# Mutations in an antibody Fv modelled against a GHMP kinase C-terminal domain-containing protein

Target, a GHMP kinase C-terminal domain-containing protein from Bacillota: METKHSIEIAAAITLPHHKVPGSGTAFIIEANNEEEQYKLMQDVAKAIKADVVKLSNGIFILIR

Starting Fv, with heavy (HC) and light (LC) chains each numbered sequentially: VH: EVHLLESGGNLVQPGGSLRLSCAASGFTFDDYYMSWVRQAPGKGLEWVSGVDGQVPFRDYADAVKGRFTITRDNSKNTLYLQMNSLRAEDTAIYYCAKYNFLKGRMIADSWGQGTLVTVSS VL: DIQMTQSPSSLSASVGDRVTITCQASQDIERSLAWYQQKPGKAPELRIYDATSLYTGVPSRFSGSGSGTDFTFTISSLQPEDIATYYCQQTFGSPPTFGPGTKVDIK

Predicted complex (target, then binder):
Amino acid sequence: METKHSIEIAAAITLPHHKVPGSGTAFIIEANNEEEQYKLMQDVAKAIKADVVKLSNGIFILIR
Amino acid sequence: EVHLLESGGNLVQPGGSLRLSCAASGFTFDDYYMSWVRQAPGKGLEWVSGVDGQVPFRDYADAVKGRFTITRDNSKNTLYLQMNSLRAEDTAIYYCAKYNFLKGRMIADSWGQGTLVTVSS
Amino acid sequence: DIQMTQSPSSLSASVGDRVTITCQASQDIERSLAWYQQKPGKAPELRIYDATSLYTGVPSRFSGSGSGTDFTFTISSLQPEDIATYYCQQTFGSPPTFGPGTKVDIK
Repeated sequence: METKHSIEIAAAITLPHHKVPGSGTAFIIEANNEEEQYKLMQDVAKAIKADVVKLSNGIFILIR
Repeated sequence: EVHLLESGGNLVQPGGSLRLSCAASGFTFDDYYMSWVRQAPGKGLEWVSGVDGQVPFRDYADAVKGRFTITRDNSKNTLYLQMNSLRAEDTAIYYCAKYNFLKGRMIADSWGQGTLVTVSS
Repeated sequence: DIQMTQSPSSLSASVGDRVTITCQASQDIERSLAWYQQKPGKAPELRIYDATSLYTGVPSRFSGSGSGTDFTFTISSLQPEDIATYYCQQTFGSPPTFGPGTKVDIK
């Protein structure tokens, strides 16, 4: 079975130049710079007990 | 003063295993992303793996995925690299590196002296 | 993965010469670019961060420029103690890849 949402992304933490693709229920947070992005990633990952993946374009994806 | 001391490098046969350690002092270990960077003899630097101090954010170079596991023990201020299924191309000096943010950019601001891993028959 | 390249792979220059090394990223990394100096037999040391900023204690003869995909590291007046291999690294994306290095020698 192929799922329409093959990746269950709970949140994405981005920078201003990122364009977040697709549709879905993922919570999107845009940080002002890389340091803020990293700290927000840590805060959200703790709050929702998520695993974290950083993409090659610099987006953090939080997965449950 | 930040100090990083790697250990556990040894001569091993292909297919063997090793665990590297990096003892850290002079900073609040839990607050910092830590990584392993390797350098084959006569070659350049290659990032191997890294791990956050607080959340399950870790990553691996493609060349080591499935064979290497990075862990840390924050109570012992120690970073580890478990290396399984070792290959000749894993022969390198392995450095421990501490990352920080300067002007909002992540950089490796402290390095250990390295530990030599030799994978040879 | 973000691929980093460096040019030249090696060079020799005289004391006092201006030395220029380039680094290119396979995609826009903004200014998330650092330069490391590795002297023979030693661990790497940070020299430039945020593409252009000198790390604390680094001599002013070192400088960095660029953003996006093209970056330059310059030693304005080469000194004997600058014999080293120089590496760029991006930390924009994962994995945080290094360039292949540029070996700098004295003629």

All structures, and all verdicts on whether binding rose, fell or held steady, were computed rather than measured.

1. The first candidate carried HC Phe101His/LC Ser94Tyr. In CDR-H3, Phe101 had rested against the target's helical Glu35 and Tyr38; in CDR-L3, Ser94 had contacted target Lys54 and made a backbone hydrogen bond with Leu55. The calculation disfavored the pair. HC His101 found no stable partner, LC Tyr94 kept only the Lys54 contact, and two hydrogen bonds elsewhere disappeared. Smaller, more polar histidine probably covered the helix less well.

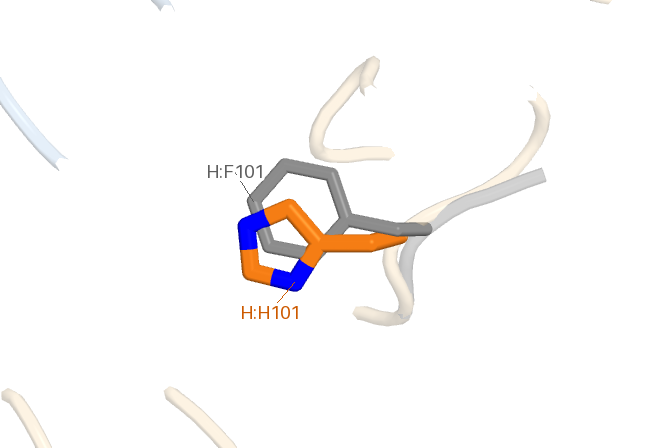
HC Phe101His, with the old binder overlaid on the new pose and no target residue near enough to draw; close-ups show old side chains gray, new ones orange and target residues blue. Throughout, dashed lines are the polar contacts of just the one model drawn; the text goes by what most predictions agree on, which may be fewer bonds.

2. HC Phe101Leu/LC Ser32Lys/LC Phe92Ile replaced the same helix-facing ring, a serine hydrogen-bonded to target Glu34, and a phenylalanine contacting target His17, Asn57 and Lys54. It was predicted to diminish binding. The pose shifted: HC Leu101 disengaged, LC Lys32 merely grazed Glu35, and LC Ile92 lay against Glu34, which lost its salt bridge to HC Arg105. Added positive charge evidently did not compensate.

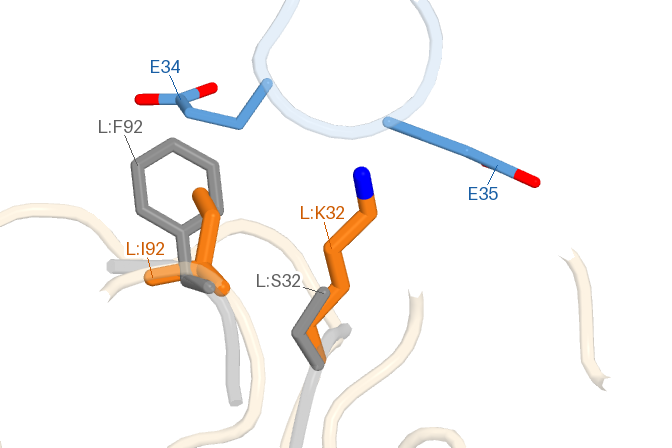
LC Phe92Ile/Ser32Lys near target Glu34 and Glu35, with the old binder overlaid on the new pose.

3. HC Phe101His/LC Ser94Leu again altered the residues facing target Glu35/Tyr38 and Lys54/Leu55. This candidate was strongly disfavored by the calculation. HC His101 reached only Glu35, LC Leu94 hardly met Lys54, and backbone hydrogen bonds to target Leu55 and Val52 were lost, suggesting poorer alignment with the target strand.

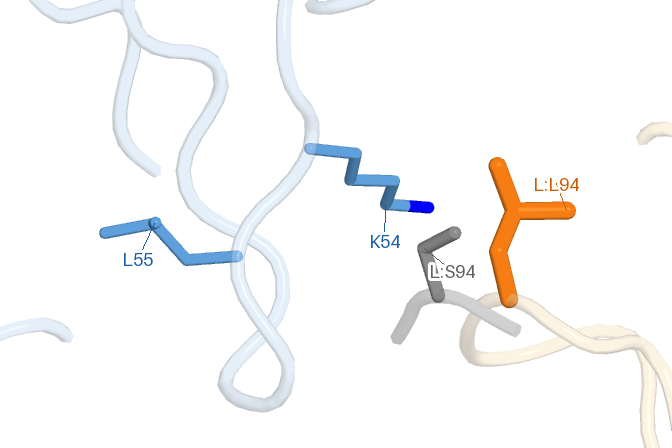
LC Ser94Leu beside target Lys54 and Leu55.

4. In HC Gly104Tyr/LC Glu30Gln, the original glycine had made a backbone hydrogen bond with target Glu35. The CDR-L1 glutamate had packed and hydrogen-bonded against target His17 while lying near the like-charged Glu34. The candidate was predicted to boost binding and became the baseline. HC Tyr104 preserved the backbone bond and added packing on Asn33 and Glu35, while neutral LC Gln30 still hydrogen-bonded to His17. Added surface, relief of repulsion, or both could explain the gain.

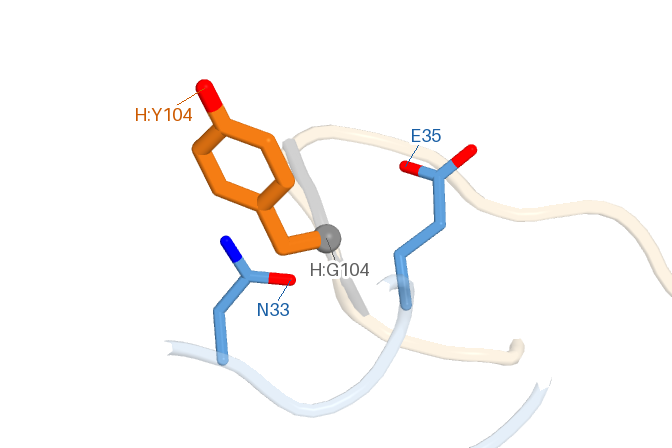
HC Gly104Tyr beside target Asn33 and Glu35.

5. HC Asp59Gln/LC Gln30Asn changed a CDR-H2 residue that only brushed target Lys54 and shortened the amide bonded to His17. Predicted binding was essentially unchanged, and the baseline was retained. HC Gln59 remained peripheral and LC Asn30 had no persistent contact, suggesting that this hydrogen bond to His17 contributed little.

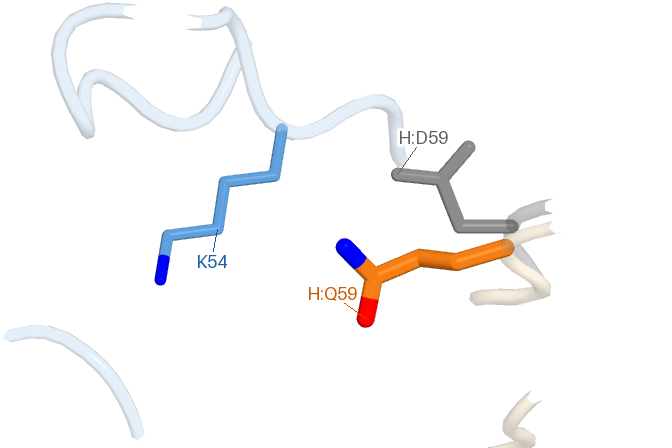
HC Asp59Gln near target Lys54.

6. Next came HC Pro56Ser/Arg58Ala/Tyr104Gly. The proline had contacted target Asp51 and made a backbone hydrogen bond with Val52, the arginine had skimmed Val52, and the tyrosine had covered Asn33 and Glu35. The calculation heavily disfavored the combination and gave no reliable binding geometry. Because the starting design had docked with glycine at HC 104, the CDR-H2 mutations were the likelier cause, perhaps through loss of proline's rigidity.

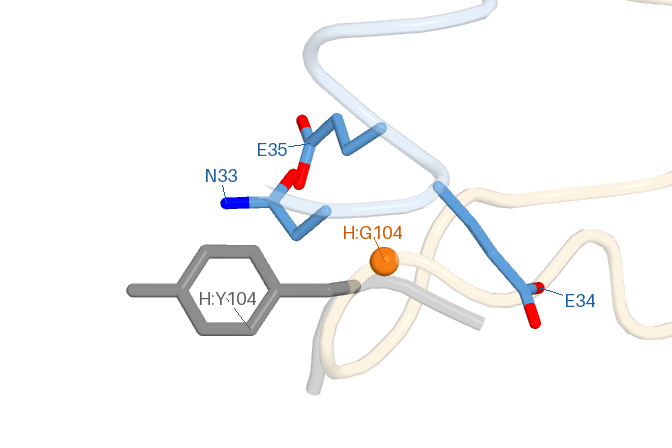
HC Tyr104Gly near target Asn33, Glu34 and Glu35, with the variant overlaid on the earlier pose.

7. HC Phe57Val/LC Ser94Ala replaced a CDR-H2 ring lying among target Tyr38, Val52, Lys54 and Phe60, along with the serine against Lys54. Binding was predicted to diminish sharply. HC Val57 reached only Met41 and Val52, LC Ala94 grazed Ser56, and HC Pro56 lost its backbone bond. Valine was probably too small for this largely hydrophobic patch between helix and sheet.

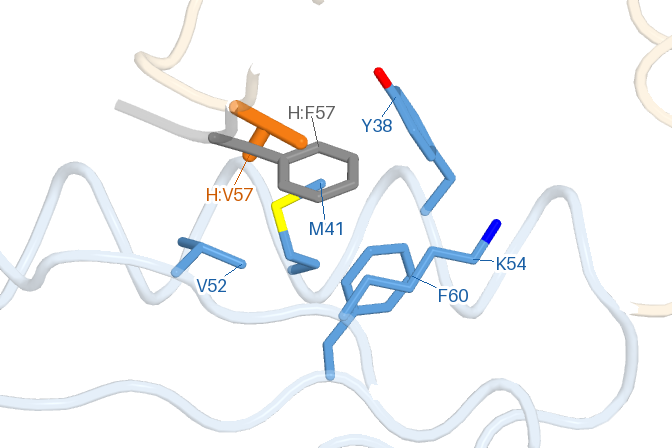
HC Phe57Val among target Tyr38, Met41, Val52, Lys54 and Phe60.

8. HC Asp52Glu/Pro56Phe/Arg105Lys altered the aspartate hydrogen-bonded to target Tyr38 and Gln42, the proline beside Asp51 and Val52, and the arginine paired with Glu34. The candidate was strongly disfavored by the calculation, which could not place it with confidence. A longer acid and a bulky ring may have overcrowded CDR-H2, although neither was tested alone.

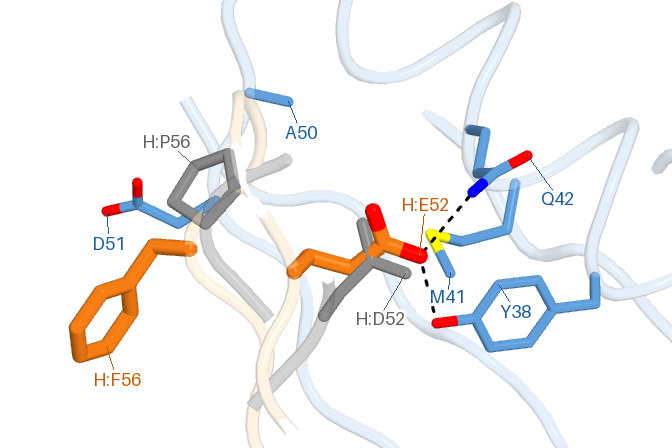
HC Asp52Glu/Pro56Phe near target Tyr38, Met41, Gln42, Ala50 and Asp51.

9. HC Phe101Tyr/Arg105Lys made conservative changes to the ring on target Glu35 and Tyr38 and to the salt-bridge partner of Glu34. The pair was predicted to diminish binding. HC Tyr101 kept both contacts and HC Lys105 kept the salt bridge while also packing on Glu34, so the contacts did not explain the decline.

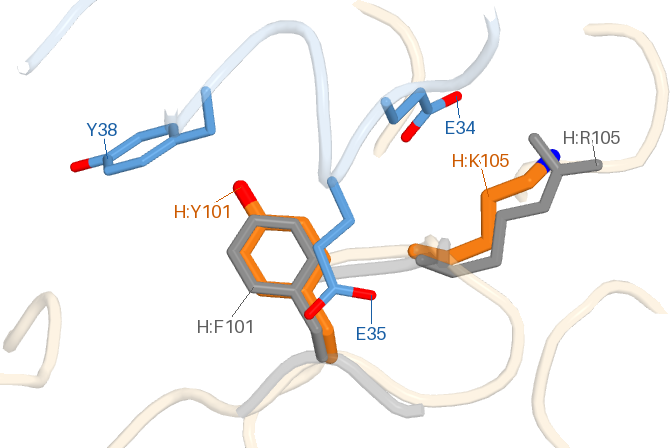
HC Phe101Tyr/Arg105Lys with target Glu34, Glu35 and Tyr38.

10. LC Ser32His/Gly93Tyr enlarged the serine bonded to target Glu34 and a CDR-L3 glycine lying loosely along Lys54, Leu55, Ser56 and Gly58. The calculation disfavored this by a wide margin. LC His32 bonded to and packed on Glu34, but HC Arg105 lost its salt bridge there, and LC Tyr93 made no lasting contact. Histidine may have displaced the arginine, or the loop may have needed glycine's compactness.

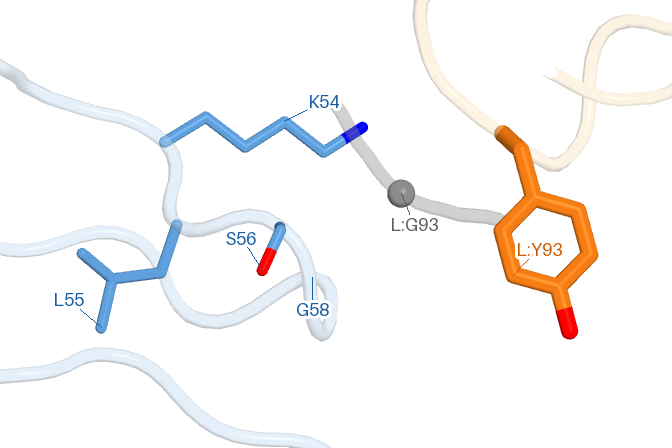
LC Gly93Tyr near target Lys54, Leu55, Ser56 and Gly58.

11. HC Arg105Gly/LC Phe92Tyr changed the arginine paired with target Glu34 and a ring that, in the baseline, contacted only His17. Diminished binding was predicted. LC Tyr92 hydrogen-bonded to His17, His18 and the Asn57 backbone, and its own backbone bonded to Lys54. However, HC Gly105 could form no salt bridge and HC Tyr104 came away from Glu35. The CDR-H3 losses apparently outweighed the new bonds.

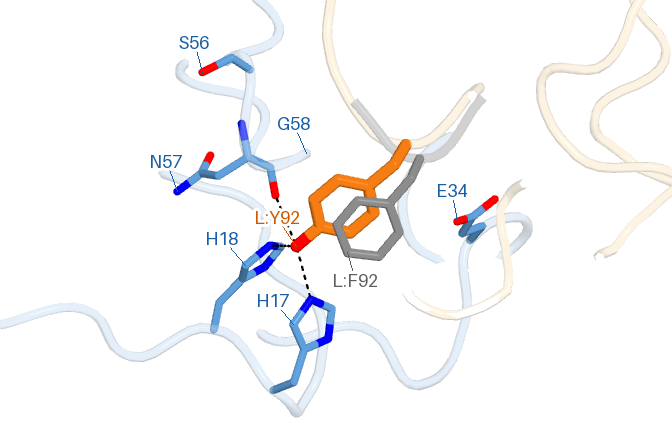
LC Phe92Tyr among target His17, His18, Glu34, Ser56, Asn57 and Gly58.

12. HC Phe57Trp/HC Tyr104Ala/LC Phe92Tyr changed three rings: the first among target Tyr38, Val52, Lys54 and Phe60, the second on Asn33 and Glu35, and the third on His17. The calculation favored the candidate, and all three mutations entered the baseline. HC Trp57 kept the four contacts and added Met41, plausibly filling the patch better. HC Ala104 retained Asn33 packing and the Glu35 backbone bond, so a ring appeared dispensable there. LC Tyr92 repeated its hydrogen-bond network, now with HC Arg105 intact. Individual contributions were not separable.

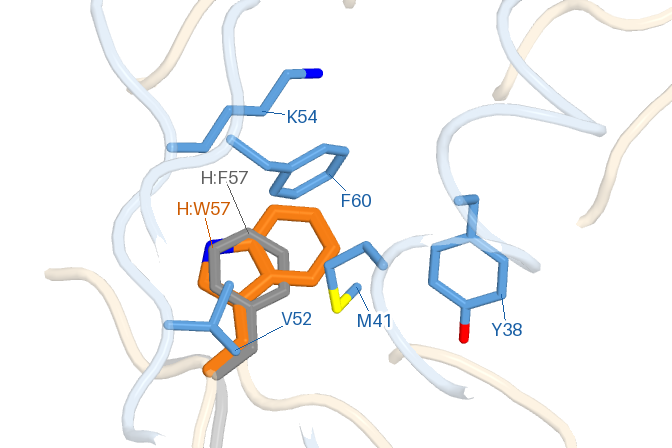
HC Phe57Trp among target Tyr38, Met41, Val52, Lys54 and Phe60.

13. HC Asp52Pro/HC Trp57Met/LC Ser94Tyr replaced the aspartate bonded to target Tyr38 and Gln42, the tryptophan spanning helix and sheet, and the serine along Lys54 and Leu55. A steep fall in binding was predicted, and no dependable complex emerged. Proline lacks aspartate's hydrogen-bonding side chain and methionine lacks tryptophan's broad face, so several anchors probably failed together.

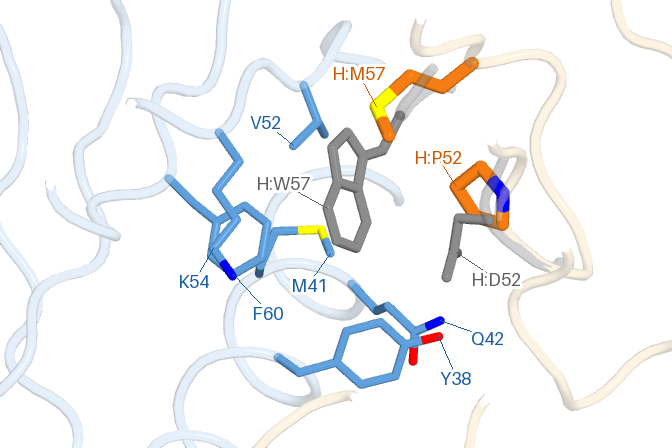
HC Trp57Met/Asp52Pro near target Tyr38, Met41, Gln42, Val52, Lys54 and Phe60, with the variant overlaid on the earlier pose.

14. HC Trp57Leu/Phe101His exchanged two rings flanking target Tyr38; the first had also touched Met41, Val52, Lys54 and Phe60, and the second Glu34 and Glu35. The pair was disfavored by the calculation. HC Leu57 reached Tyr38, Val52 and Val53, HC His101 touched only Tyr38, and HC Ala104 lost its contacts. Reduced nonpolar coverage was the likely cause.

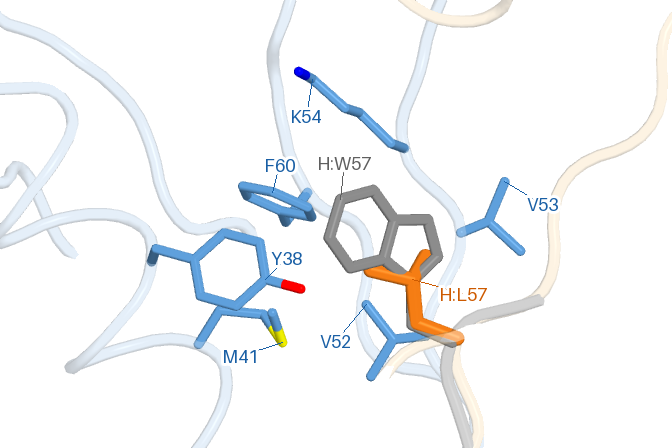
HC Trp57Leu among target Tyr38, Met41, Val52, Val53, Lys54 and Phe60.

15. HC Val55Tyr/HC Trp57Met/LC Ser32His altered a valine nestled against target Met41, Gln42, Ala45 and Lys46, the tryptophan over Val52 and Phe60, and the serine bonded to Glu34. It was predicted to diminish binding greatly, and its placement on the target was uncertain. Tyrosine may have been too bulky for the helix face, but the other two mutations had also appeared in strongly disfavored candidates.

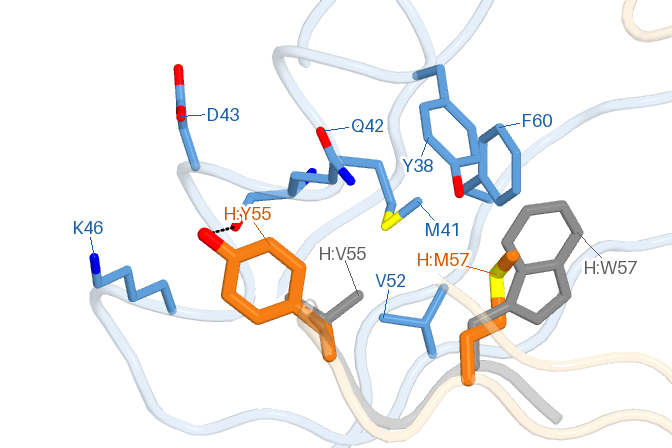
HC Val55Tyr/Trp57Met near target Tyr38, Met41, Gln42, Asp43, Lys46, Val52 and Phe60.

Candidate 12 was the best overall, with a confidently modelled interface and better predicted binding than the start. It differed from the start by HC Phe57Trp/HC Gly104Ala/LC Glu30Gln/LC Phe92Tyr.

Final sequence: VH: EVHLLESGGNLVQPGGSLRLSCAASGFTFDDYYMSWVRQAPGKGLEWVSGVDGQVPWRDYADAVKGRFTITRDNSKNTLYLQMNSLRAEDTAIYYCAKYNFLKARMIADSWGQGTLVTVSS VL: DIQMTQSPSSLSASVGDRVTITCQASQDIQRSLAWYQQKPGKAPELRIYDATSLYTGVPSRFSGSGSGTDFTFTISSLQPEDIATYYCQQTYGSPPTFGPGTKVDIK

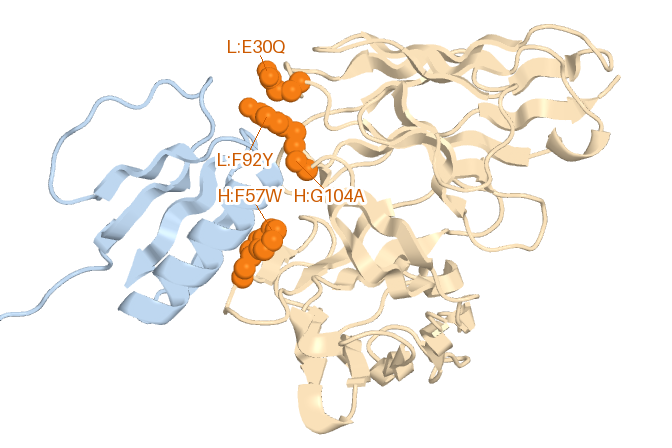
The final complex, with the target pale blue, the binder pale orange and side chains differing from the start as orange spheres.

Although mutations were always tested in combination, the predictions favored a consistent pattern. The patch formed by target Tyr38, Met41, Val52, Lys54 and Phe60 was best served by a large aromatic at HC 57, with tryptophan in the best design. Along the helix, the favored designs kept phenylalanine at HC 101, a short acid at HC 52 for Tyr38 and Gln42, and compact valine at HC 55. Around target Glu34 they paired arginine at HC 105 with serine at LC 32 and a neutral amide at LC 30. Tyrosine at LC 92 supplied hydrogen bonds to target His17, His18 and Asn57. Backbone bonds from HC Pro56, HC Ala104 and LC Ser94 to target Val52, Glu35 and Leu55, respectively, completed the main contacts.

The predictions argued against candidates with aliphatic residues at HC 57, substitutions at HC 52, 56, 101 or 105, or added bulk at HC 55 and LC 32, 93 or 94.